# Redesigning a two-helix binder against MraZ

The target is the transcriptional regulator MraZ from Coriobacteriia; the sequence shown may be one domain of it.

Target sequence: MLIGAYPMSVDAKARVTLPSAFRRQMDKTIVLVPFAGHVNGFTQQDFTTWLNGLFDHGEERFNPRDRRDAKLKSGILGAALEVDLDSAGRLALGKLDASKPGSRERLGLTADVVVVGQEDHFEVWNAQKWNAEQESFEEDIDSLLYGDEGAR

Starting binder sequence: QNLSYEELLEYYRAARRRLNEVNEALDAAAEEGADEAEIEALQDKYEPLARLVNYFRQAMERAERAQ

The predicted pose of the binder on its target:
């Protein structure tokens, strides 16, 4: 299970070190998925499970669902990359730029980052964006847990 | 947190330089065919330095907002 937030840095060769706690739980091949303003990293099996879970609405499948689901799935799969960890446990984020120029700059993954566990995968965030999200979470925790009507 | 933004920036830059040196050492070790234990020892140096870089960056941001 991947948990915790680990400050890291992208080096001059566009690589980021996985935390030792995560590297021990990952396969050599990592599926990288730029999605929702950061990059997600999975094992191949966990990626398949995660992707299928995005579209599992039980038995109620809608016509808008077919077009929207197909577009989302195609976009995710088309943006996904397989990257092997190097011998020092570093991810070559530069492959995002080889696939689509300017990707790391648009995502803010050129210098300081935070690698965050999300149980079945990890996320790589721009460090400033992550810190802002944590400050917002600390301000909003009661509303998120109890809702506005349940807040004391 | 009596340090100025400029003083914090100096510490941040020093921590980043040290981190870059560890990455260069990792590259050299990999090129020389270093074993797993040697690589892991260098990785163990990386994570504390990365936390230090993050600490000073956040301190700089707080100092900037307070100005």
């Amino acid at each position: 299970m991947l948990i915790g937030a680990y400050p890291m840095s992208v080096d001059a060769k566009a690589r980021v070190t996985l935390p030792s706690a995560f590297r021990r739980q990952m396969d050599k091949t990592i599926v990288l998925v730029p999605f929702a303003g950061h990059v997600n990293g999975f094992t191949q099996q966990d990626f398949t499970t995660w992707l299928n879970g995005l579209f599992d609405h039980g038995e109620e499948r809608f016509n808008p669902r077919d077009r929207r689901d197909a577009k989302l799935k195609s976009g995710i799969l088309g943006a996904a990359l397989e990257v092997d960890l190097d011998s020092a446990g570093r991810l070559a984020l530069g492959k995002l730029d080889a696939s689509k120029p300017g990707s790391r700059e648009r995502l803010g993954l050129t210098a300081d980052v935070v690698v965050v566990g999300q149980e079945d995968h990890f996320e790589v965030w721009n460090a400033q964006k992550w810190n802002a999200e944590q400050e917002s979470f600390e301000e909003d925790i009661d509303s998120l847990l109890y809702g506005d009507e349940g807040a004391r | 947190q009596n340090l100025s933004y400029e003083e914090l920036l100096e510490y941040y830059r020093a921590a980043r330089r040290r981190l870059n040196e560890v990455n260069e050492a990792l590259d050299a070790a990999a090129e020389e065919g270093a074993d797993e234990a040697e690589i892991e020892a260098l990785q163990d140096k990386y994570e504390p330095l990365a936390r230090l870089v993050n600490y000073f960056r956040q301190a700089m941001e707080r100092a900037e907002r307070a100005q």

The structures and binding effects described here were all computed, and none has been measured.

## 1. Alanine 50 to glycine

The first variant changed alanine 50 to glycine, in the middle of the binder's second helix. In the reference, here the starting design, the methyl group of Ala50 packed against Met8 of the target.

The replacement is predicted to be harmless, with no real change in affinity, and the reference kept Ala50. Gly50 made only slight contact with the target's Pro7, while the binder's Leu26 gained packing against Arg90. Since only a methyl group was removed, there was probably little contact to lose.

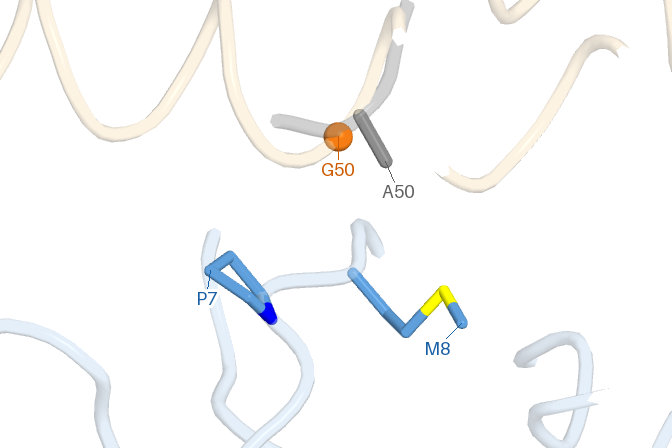
Alanine 50 to glycine, with the old side chain in gray, the new residue in orange and the target's Pro7 and Met8 in blue. Throughout, dashed lines are the polar contacts of just the one model drawn; some don't hold up in repeat predictions, and the text doesn't count them.

## 2. Glutamine 43 to aspartate, with arginine 57 to phenylalanine

Two replacements were made together in the second helix. Gln43 had packed on the target's Arg23, hydrogen-bonded to it, and formed another hydrogen bond to the backbone of Ala88. Further along, Arg57 had packed on Asp112 and Ala127 and formed a salt bridge with Asp112.

By the model, this variant is far less likely to bind, so both original residues stayed. Neither new side chain could be placed with confidence. Aspartate is shorter than glutamine and may not have spanned both of Gln43's partners, but the pair was tested only together, so the harm cannot be assigned to either replacement.

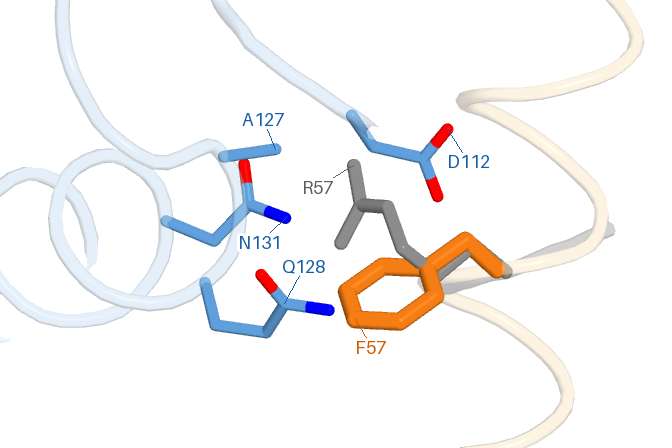
Arginine 57 to phenylalanine, laid onto the earlier design's pose, with the target's Asp112, Ala127, Gln128 and Asn131.

## 3. Glutamate 47 to isoleucine

Glu47, also in the second helix, packed on the target's Met8 and formed hydrogen bonds to both the side chain and the backbone of Ser20. The variant put isoleucine there.

Predicted affinity is far lower, and Glu47 was retained. The model gave no reliable position for Ile47. A likely reason is polarity: isoleucine could still offer a nonpolar surface to Met8, but its side chain cannot hydrogen-bond to Ser20.

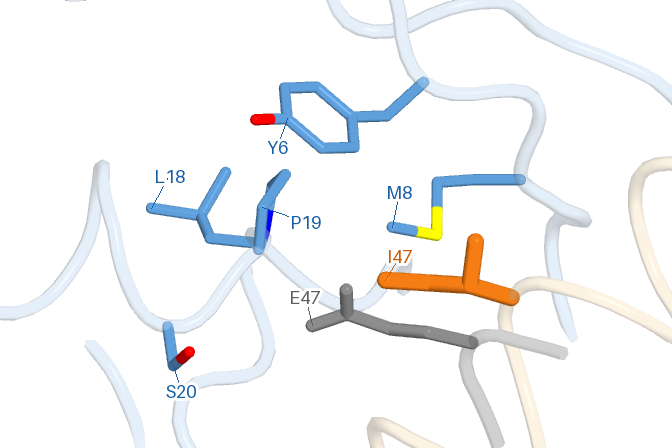
Glutamate 47 to isoleucine, beside the target's Tyr6, Met8, Leu18, Pro19 and Ser20.

## 4. Glutamine 43 to phenylalanine

This variant returned to position 43 alone, replacing glutamine with phenylalanine. The contacts at stake were those with the target's Arg23 and the backbone of Ala88.

The replacement is expected to hurt binding, and the reference was unchanged. The placement of Phe43 was uncertain. Its side chain cannot form the hydrogen bonds that Gln43 made, which plausibly accounts for the loss.

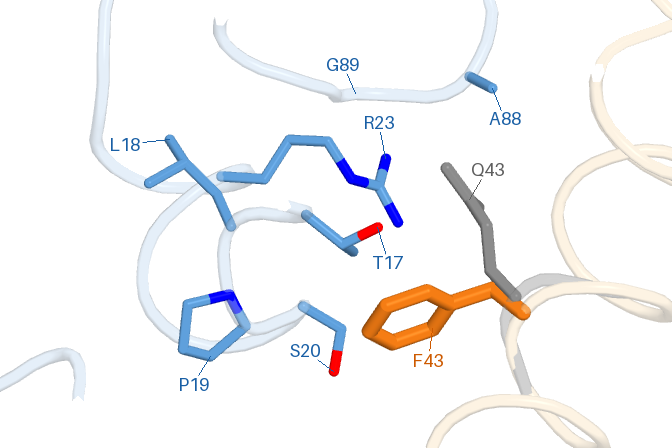
Glutamine 43 to phenylalanine, laid onto the earlier design's pose, with the target's Thr17, Leu18, Pro19, Ser20, Arg23, Ala88 and Gly89.

## 5. Isoleucine 39 to tyrosine

Ile39 lies nearer the start of the second helix, where it packed on Ala88 in a loop of the target. The variant exchanged it for tyrosine, which is larger and carries a hydroxyl group.

The change is predicted to be harmful, so Ile39 remained. No dependable position emerged for Tyr39. The extra bulk may have fitted poorly beside Ala88, though without a clear pose this is tentative.

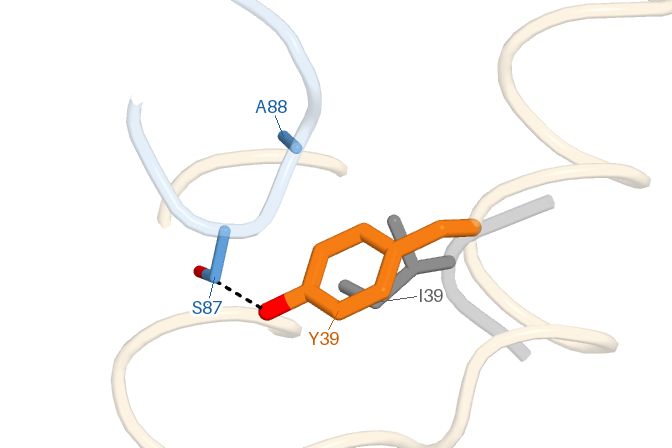
Isoleucine 39 to tyrosine, near the target's Ser87 and Ala88.

## 6. Arginine 57 to methionine

Here Arg57 was replaced on its own, by methionine. The arginine's contacts were packing on the target's Asp112 and Ala127 and the salt bridge with Asp112.

This variant is more likely to bind, by the model, and it became the new reference. Met57 gave up the salt bridge but packed on Asp112, Ala127 and Gln128. The likely gain is a flexible, nonpolar side chain against Ala127 and its neighbors, which suggests that the charge at position 57 was dispensable.

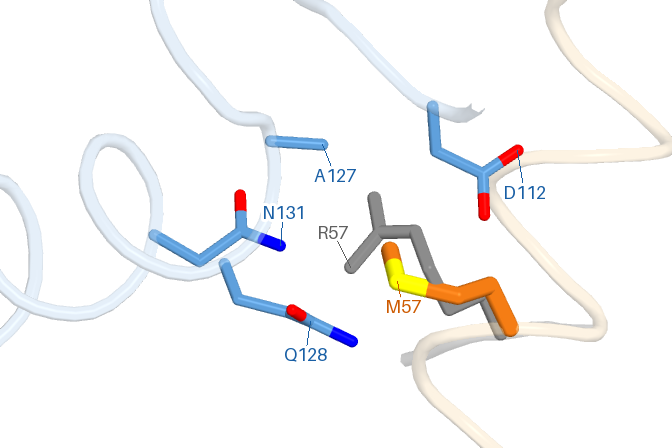
Arginine 57 to methionine, with the target's Asp112, Ala127, Gln128 and Asn131.

## 7. Asparagine 23 to leucine, with leucine 26 to glutamate

Both replacements fell in the first helix. Asn23 hydrogen-bonded to the target's Arg90 through its side chain and also through its own backbone. Leu26, one turn along, packed on Ala88.

Together they are expected to hurt binding severely, and the reference kept Asn23 and Leu26. Neither new side chain had a trustworthy pose. The pair put a nonpolar group where a polar one had bonded and a charge where a nonpolar one had packed. Either mismatch could be to blame, and the variant does not separate them.

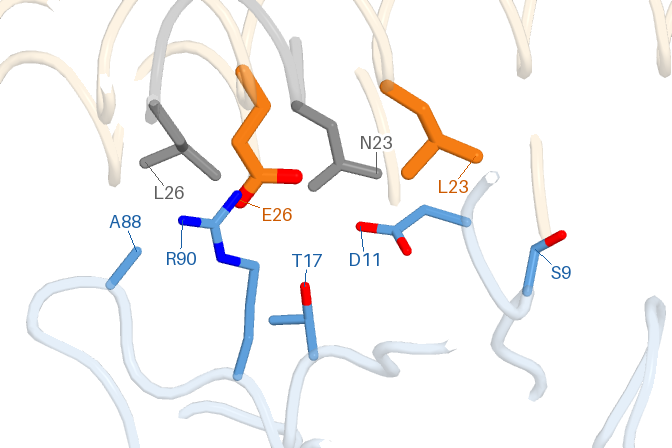
Asparagine 23 to leucine and leucine 26 to glutamate, with the target's Ser9, Asp11, Thr17, Ala88 and Arg90.

## 8. Asparagine 23 to glutamine, with glutamate 61 to aspartate

This variant lengthened one side chain and shortened another while keeping their chemical groups. Asn23 held its hydrogen bonds to the target's Arg90, and Glu61, late in the second helix, packed on Gln128.

Predicted affinity is much lower, and neither replacement was kept. The model was unsure where Gln23 and Asp61 would sit. Side-chain length may matter at one or both positions, but the combined test cannot show which.

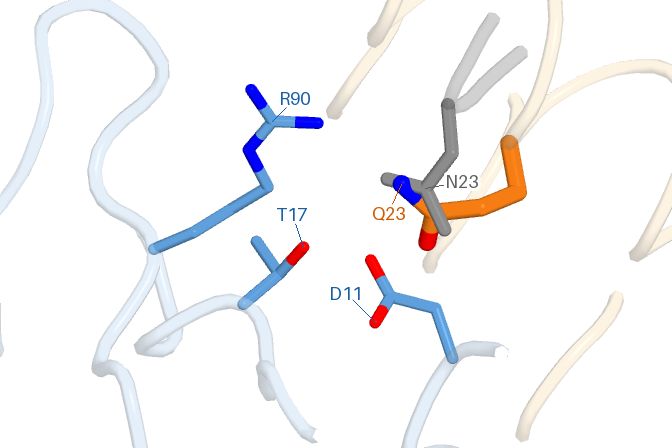
Asparagine 23 to glutamine, with the target's Asp11, Thr17 and Arg90.

## 9. Arginine 16 to isoleucine

Arg16, in the first helix, hydrogen-bonded to the target's Ser9 and to the backbone of Val10, and formed a salt bridge with Asp112. Isoleucine took its place.

The model expects almost no difference in binding, and the reference stayed as it was. Ile16 only grazed Ser9, and all of the arginine's polar contacts were gone. The contacts alone do not explain why so large a loss should cost so little.

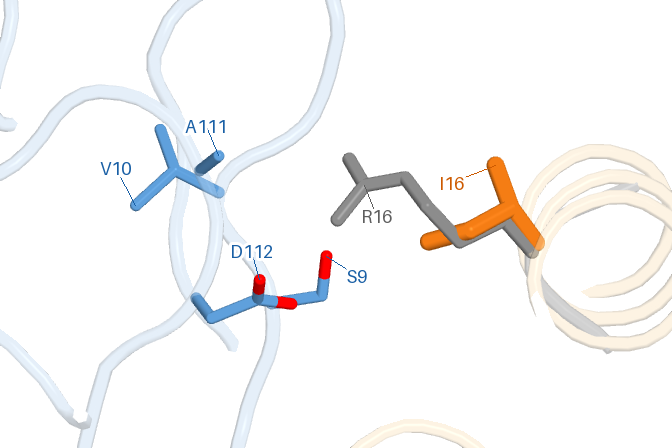
Arginine 16 to isoleucine, with the target's Ser9, Val10, Ala111 and Asp112.

## 10. Asparagine 54 to tyrosine

Asn54 is in the second helix, one turn before Met57, and packed only on the target's Pro7. The variant replaced it with tyrosine.

The replacement is expected to help, and Tyr54 was carried forward in a new reference. It packed on Pro7, Val114 and Ala127 and hydrogen-bonded to Asn131, while the binder's Gln58 lost its packing on Asn131. The broad aromatic ring probably covered this largely nonpolar patch better than the small, polar asparagine.

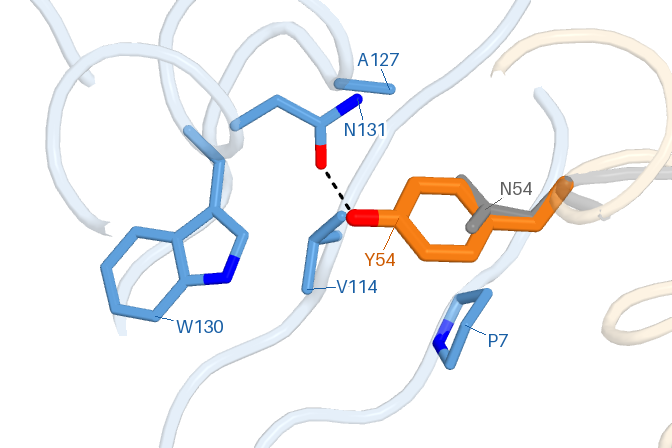
Asparagine 54 to tyrosine, with the target's Pro7, Val114, Ala127, Trp130 and Asn131.

## 11. Valine 53 to arginine

Next door, Val53 made only slight contact with the target's Asp112. The variant introduced arginine, a longer and positively charged side chain.

By the model, this variant is less likely to bind, so Val53 was kept. Yet Arg53 packed on Asp112, formed a salt bridge with it, and hydrogen-bonded to the backbone of Met8. Arg16 lost its hydrogen bond to the backbone of Val10. Two positive side chains may have competed around Asp112, but the contact list does not settle the matter.

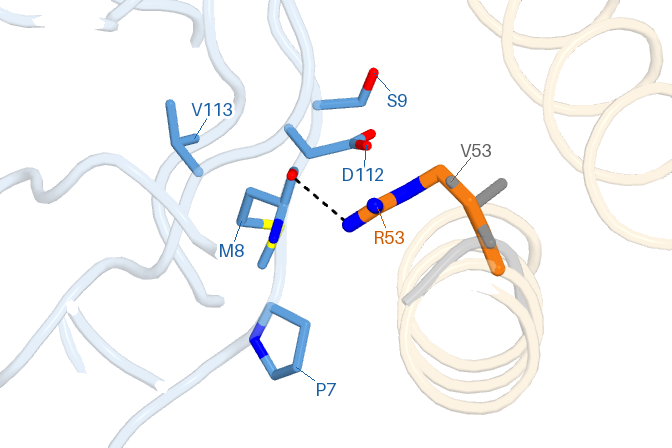
Valine 53 to arginine, with the target's Pro7, Met8, Ser9, Asp112 and Val113.

## 12. Arginine 16 to phenylalanine

Position 16 was tried again, now with phenylalanine. In the current reference, Arg16 also packed on the target's Ala111, besides its hydrogen bonds to Ser9 and the backbone of Val10 and its salt bridge with Asp112.

The replacement is predicted to be harmful and was dropped. Phe16 made only slight contact with Ser9 and Asp112. Lost polar contacts cannot be the whole reason, because isoleucine lost them too at little predicted cost; the bulk of the aromatic ring may have added to the problem.

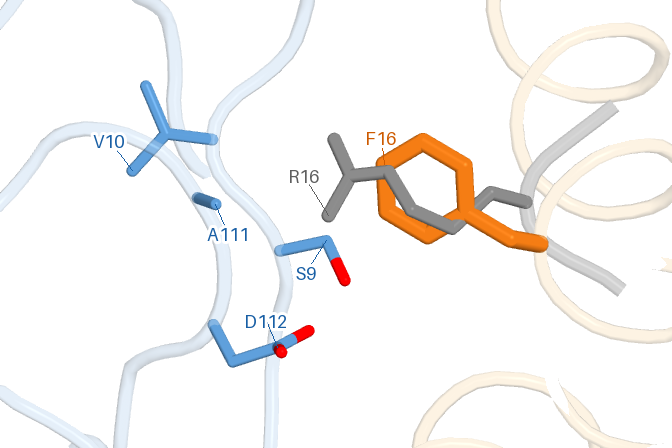
Arginine 16 to phenylalanine, with the target's Ser9, Val10, Ala111 and Asp112.

## 13. Arginine 16 to lysine

The same arginine, with the same contacts, was then replaced by lysine, which is also positively charged.

Predicted affinity is higher, and Lys16 entered the reference. It kept the hydrogen bond to the target's Ser9 and the salt bridge with Asp112, but not the hydrogen bond to Val10's backbone or the packing on Ala111. Retaining the charge fits with Asp112 being acidic, although the contacts do not show why lysine should surpass arginine.

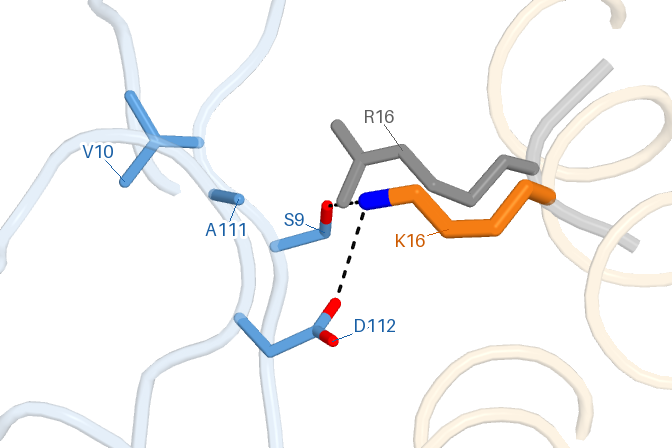
Arginine 16 to lysine, with the target's Ser9, Val10, Ala111 and Asp112.

## 14. Leucine 26 to phenylalanine, with alanine 50 to asparagine

This variant enlarged one residue in each helix. Leu26 had packed on the target's Ala88, and Ala50 on Met8.

The pair is expected to hurt binding badly, and the reference kept both smaller residues. Phe26 packed on Ala88 and Arg90. Asn50 packed on Met8 and hydrogen-bonded to the backbone of Pro7 and Ser9. Elsewhere, Asn23 gained packing on Asp11 and Tyr54 a hydrogen bond to Asn131, but Ile39 lost its packing on Ala88, and Tyr46 and Glu47 lost theirs on Met8. The added bulk may have displaced these neighbors; which replacement did more harm is unknown.

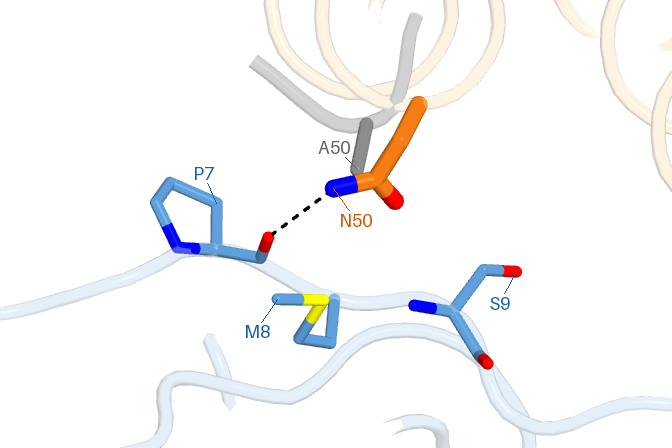
Alanine 50 to asparagine, with the target's Pro7, Met8 and Ser9.

## 15. Leucine 26 to methionine, with glutamine 58 to valine

Leu26 again packed on the target's Ala88, while Gln58, in the second helix, hydrogen-bonded to Asn131. Methionine and valine replaced them.

The model favors this variant over the reference, and both replacements were carried forward. Met26 still packed on Ala88, and Val58 exchanged the hydrogen bond for packing on Asn131. Two salt bridges also appeared, from the binder's Glu40 to Arg24 and from its Arg62 to Glu135. These pairings of opposite charge may have contributed, but the credit cannot be divided between the two replacements.

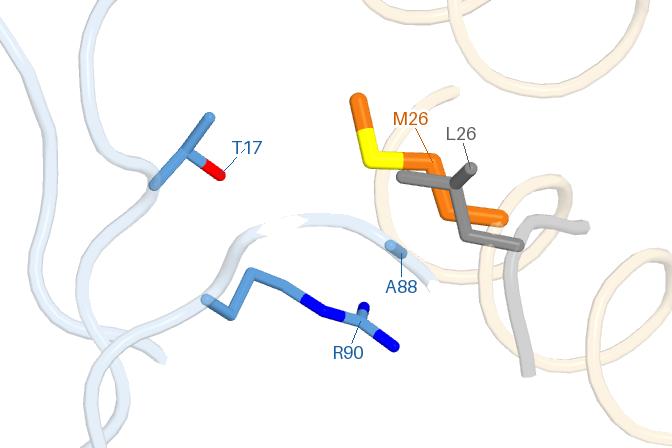
Leucine 26 to methionine, with the target's Thr17, Ala88 and Arg90.

## 16. Alanine 50 to glycine, in the newer reference

The first replacement was repeated in the altered surroundings. Ala50 now made only slight contact with the target's Pro7 and Met8.

Again the change is predicted to be harmless, without a meaningful gain, and Ala50 stayed. Gly50 lightly touched Pro7, and Tyr54 gained a hydrogen bond to Asn131. As before, the methyl group probably contributed little contact.

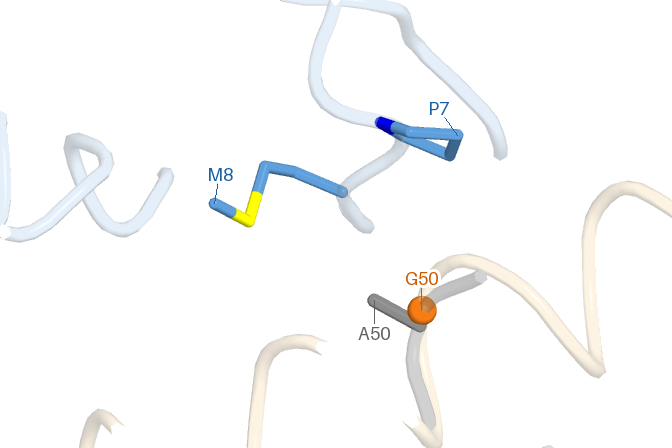
Alanine 50 to glycine in the newer reference, with the target's Pro7 and Met8.

## 17. Leucine 19 to serine

Leu19, in the first helix, made only slight contact with the target's Ser9. The variant replaced it with serine, which is smaller and polar.

The replacement is expected to hurt, and Leu19 was retained. Ser19 kept no lasting contact with the target. Losing nonpolar bulk may matter here, but so slight a contact hardly explains the result by itself.

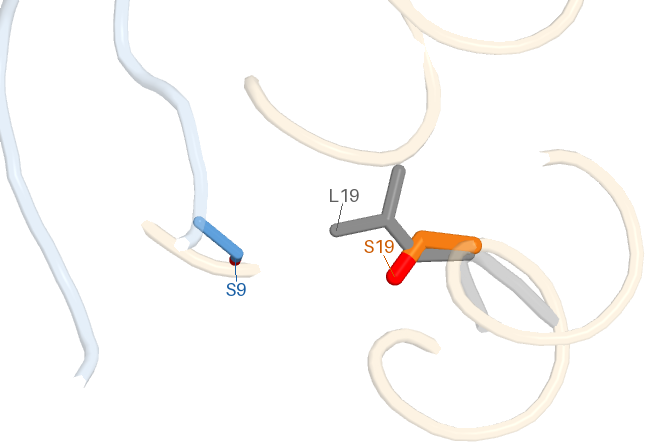
Leucine 19 to serine, with the target's Ser9.

## The final design

The best design was the reference established by the methionine 26 and valine 58 variant. It carried Lys16, Met26, Tyr54, Met57 and Val58, and its predicted affinity is far higher than that of the starting design.

Final binder sequence: QNLSYEELLEYYRAAKRRLNEVNEAMDAAAEEGADEAEIEALQDKYEPLARLVYYFMVAMERAERAQ

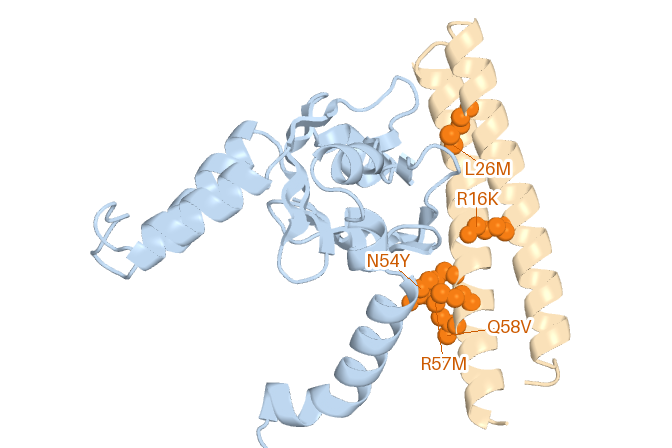
The whole final complex, with the target in pale blue, the binder in pale orange and the side chains that differ from the start as orange spheres.

## What this target wants from a binder

The predictions favor a second helix that is polar where it meets Ser20 and Arg23. Gln43 and Glu47 hydrogen-bond there, and a nonpolar replacement at either position was expected to hurt. Further along, nonpolar surface suits the patch formed by Pro7, Val114 and Ala127: Tyr54 and Met57 each helped when tested alone. Val58 beside Asn131 is also compatible with good predicted binding, though it was tested only with Met26.

In the first helix, the predictions favor lysine at position 16, facing Ser9 and Asp112. Arginine was somewhat less favorable, isoleucine about equal to arginine, and phenylalanine worse. Asn23 appears well matched to Arg90, but both of its replacements were tested alongside another change. Tyr12 with Asp112, Asp27 with Arg15 and Arg90, and Tyr46 with Met8 and Thr17 complete the modelled interface; none of these three was varied.

Near Ala88, medium-sized nonpolar side chains such as Ile39 and Met26 fit the predictions. Tyrosine at 39 is best avoided, and glutamate or phenylalanine at 26 is suspect, though each of those was tested only in a pair. Position 50 tolerates alanine or glycine, while asparagine there remains doubtful for the same reason. Leu19 and Val53 are better left alone, even though they barely meet the target. Arg53 also carries a general caution: additional predicted contacts did not guarantee higher predicted affinity.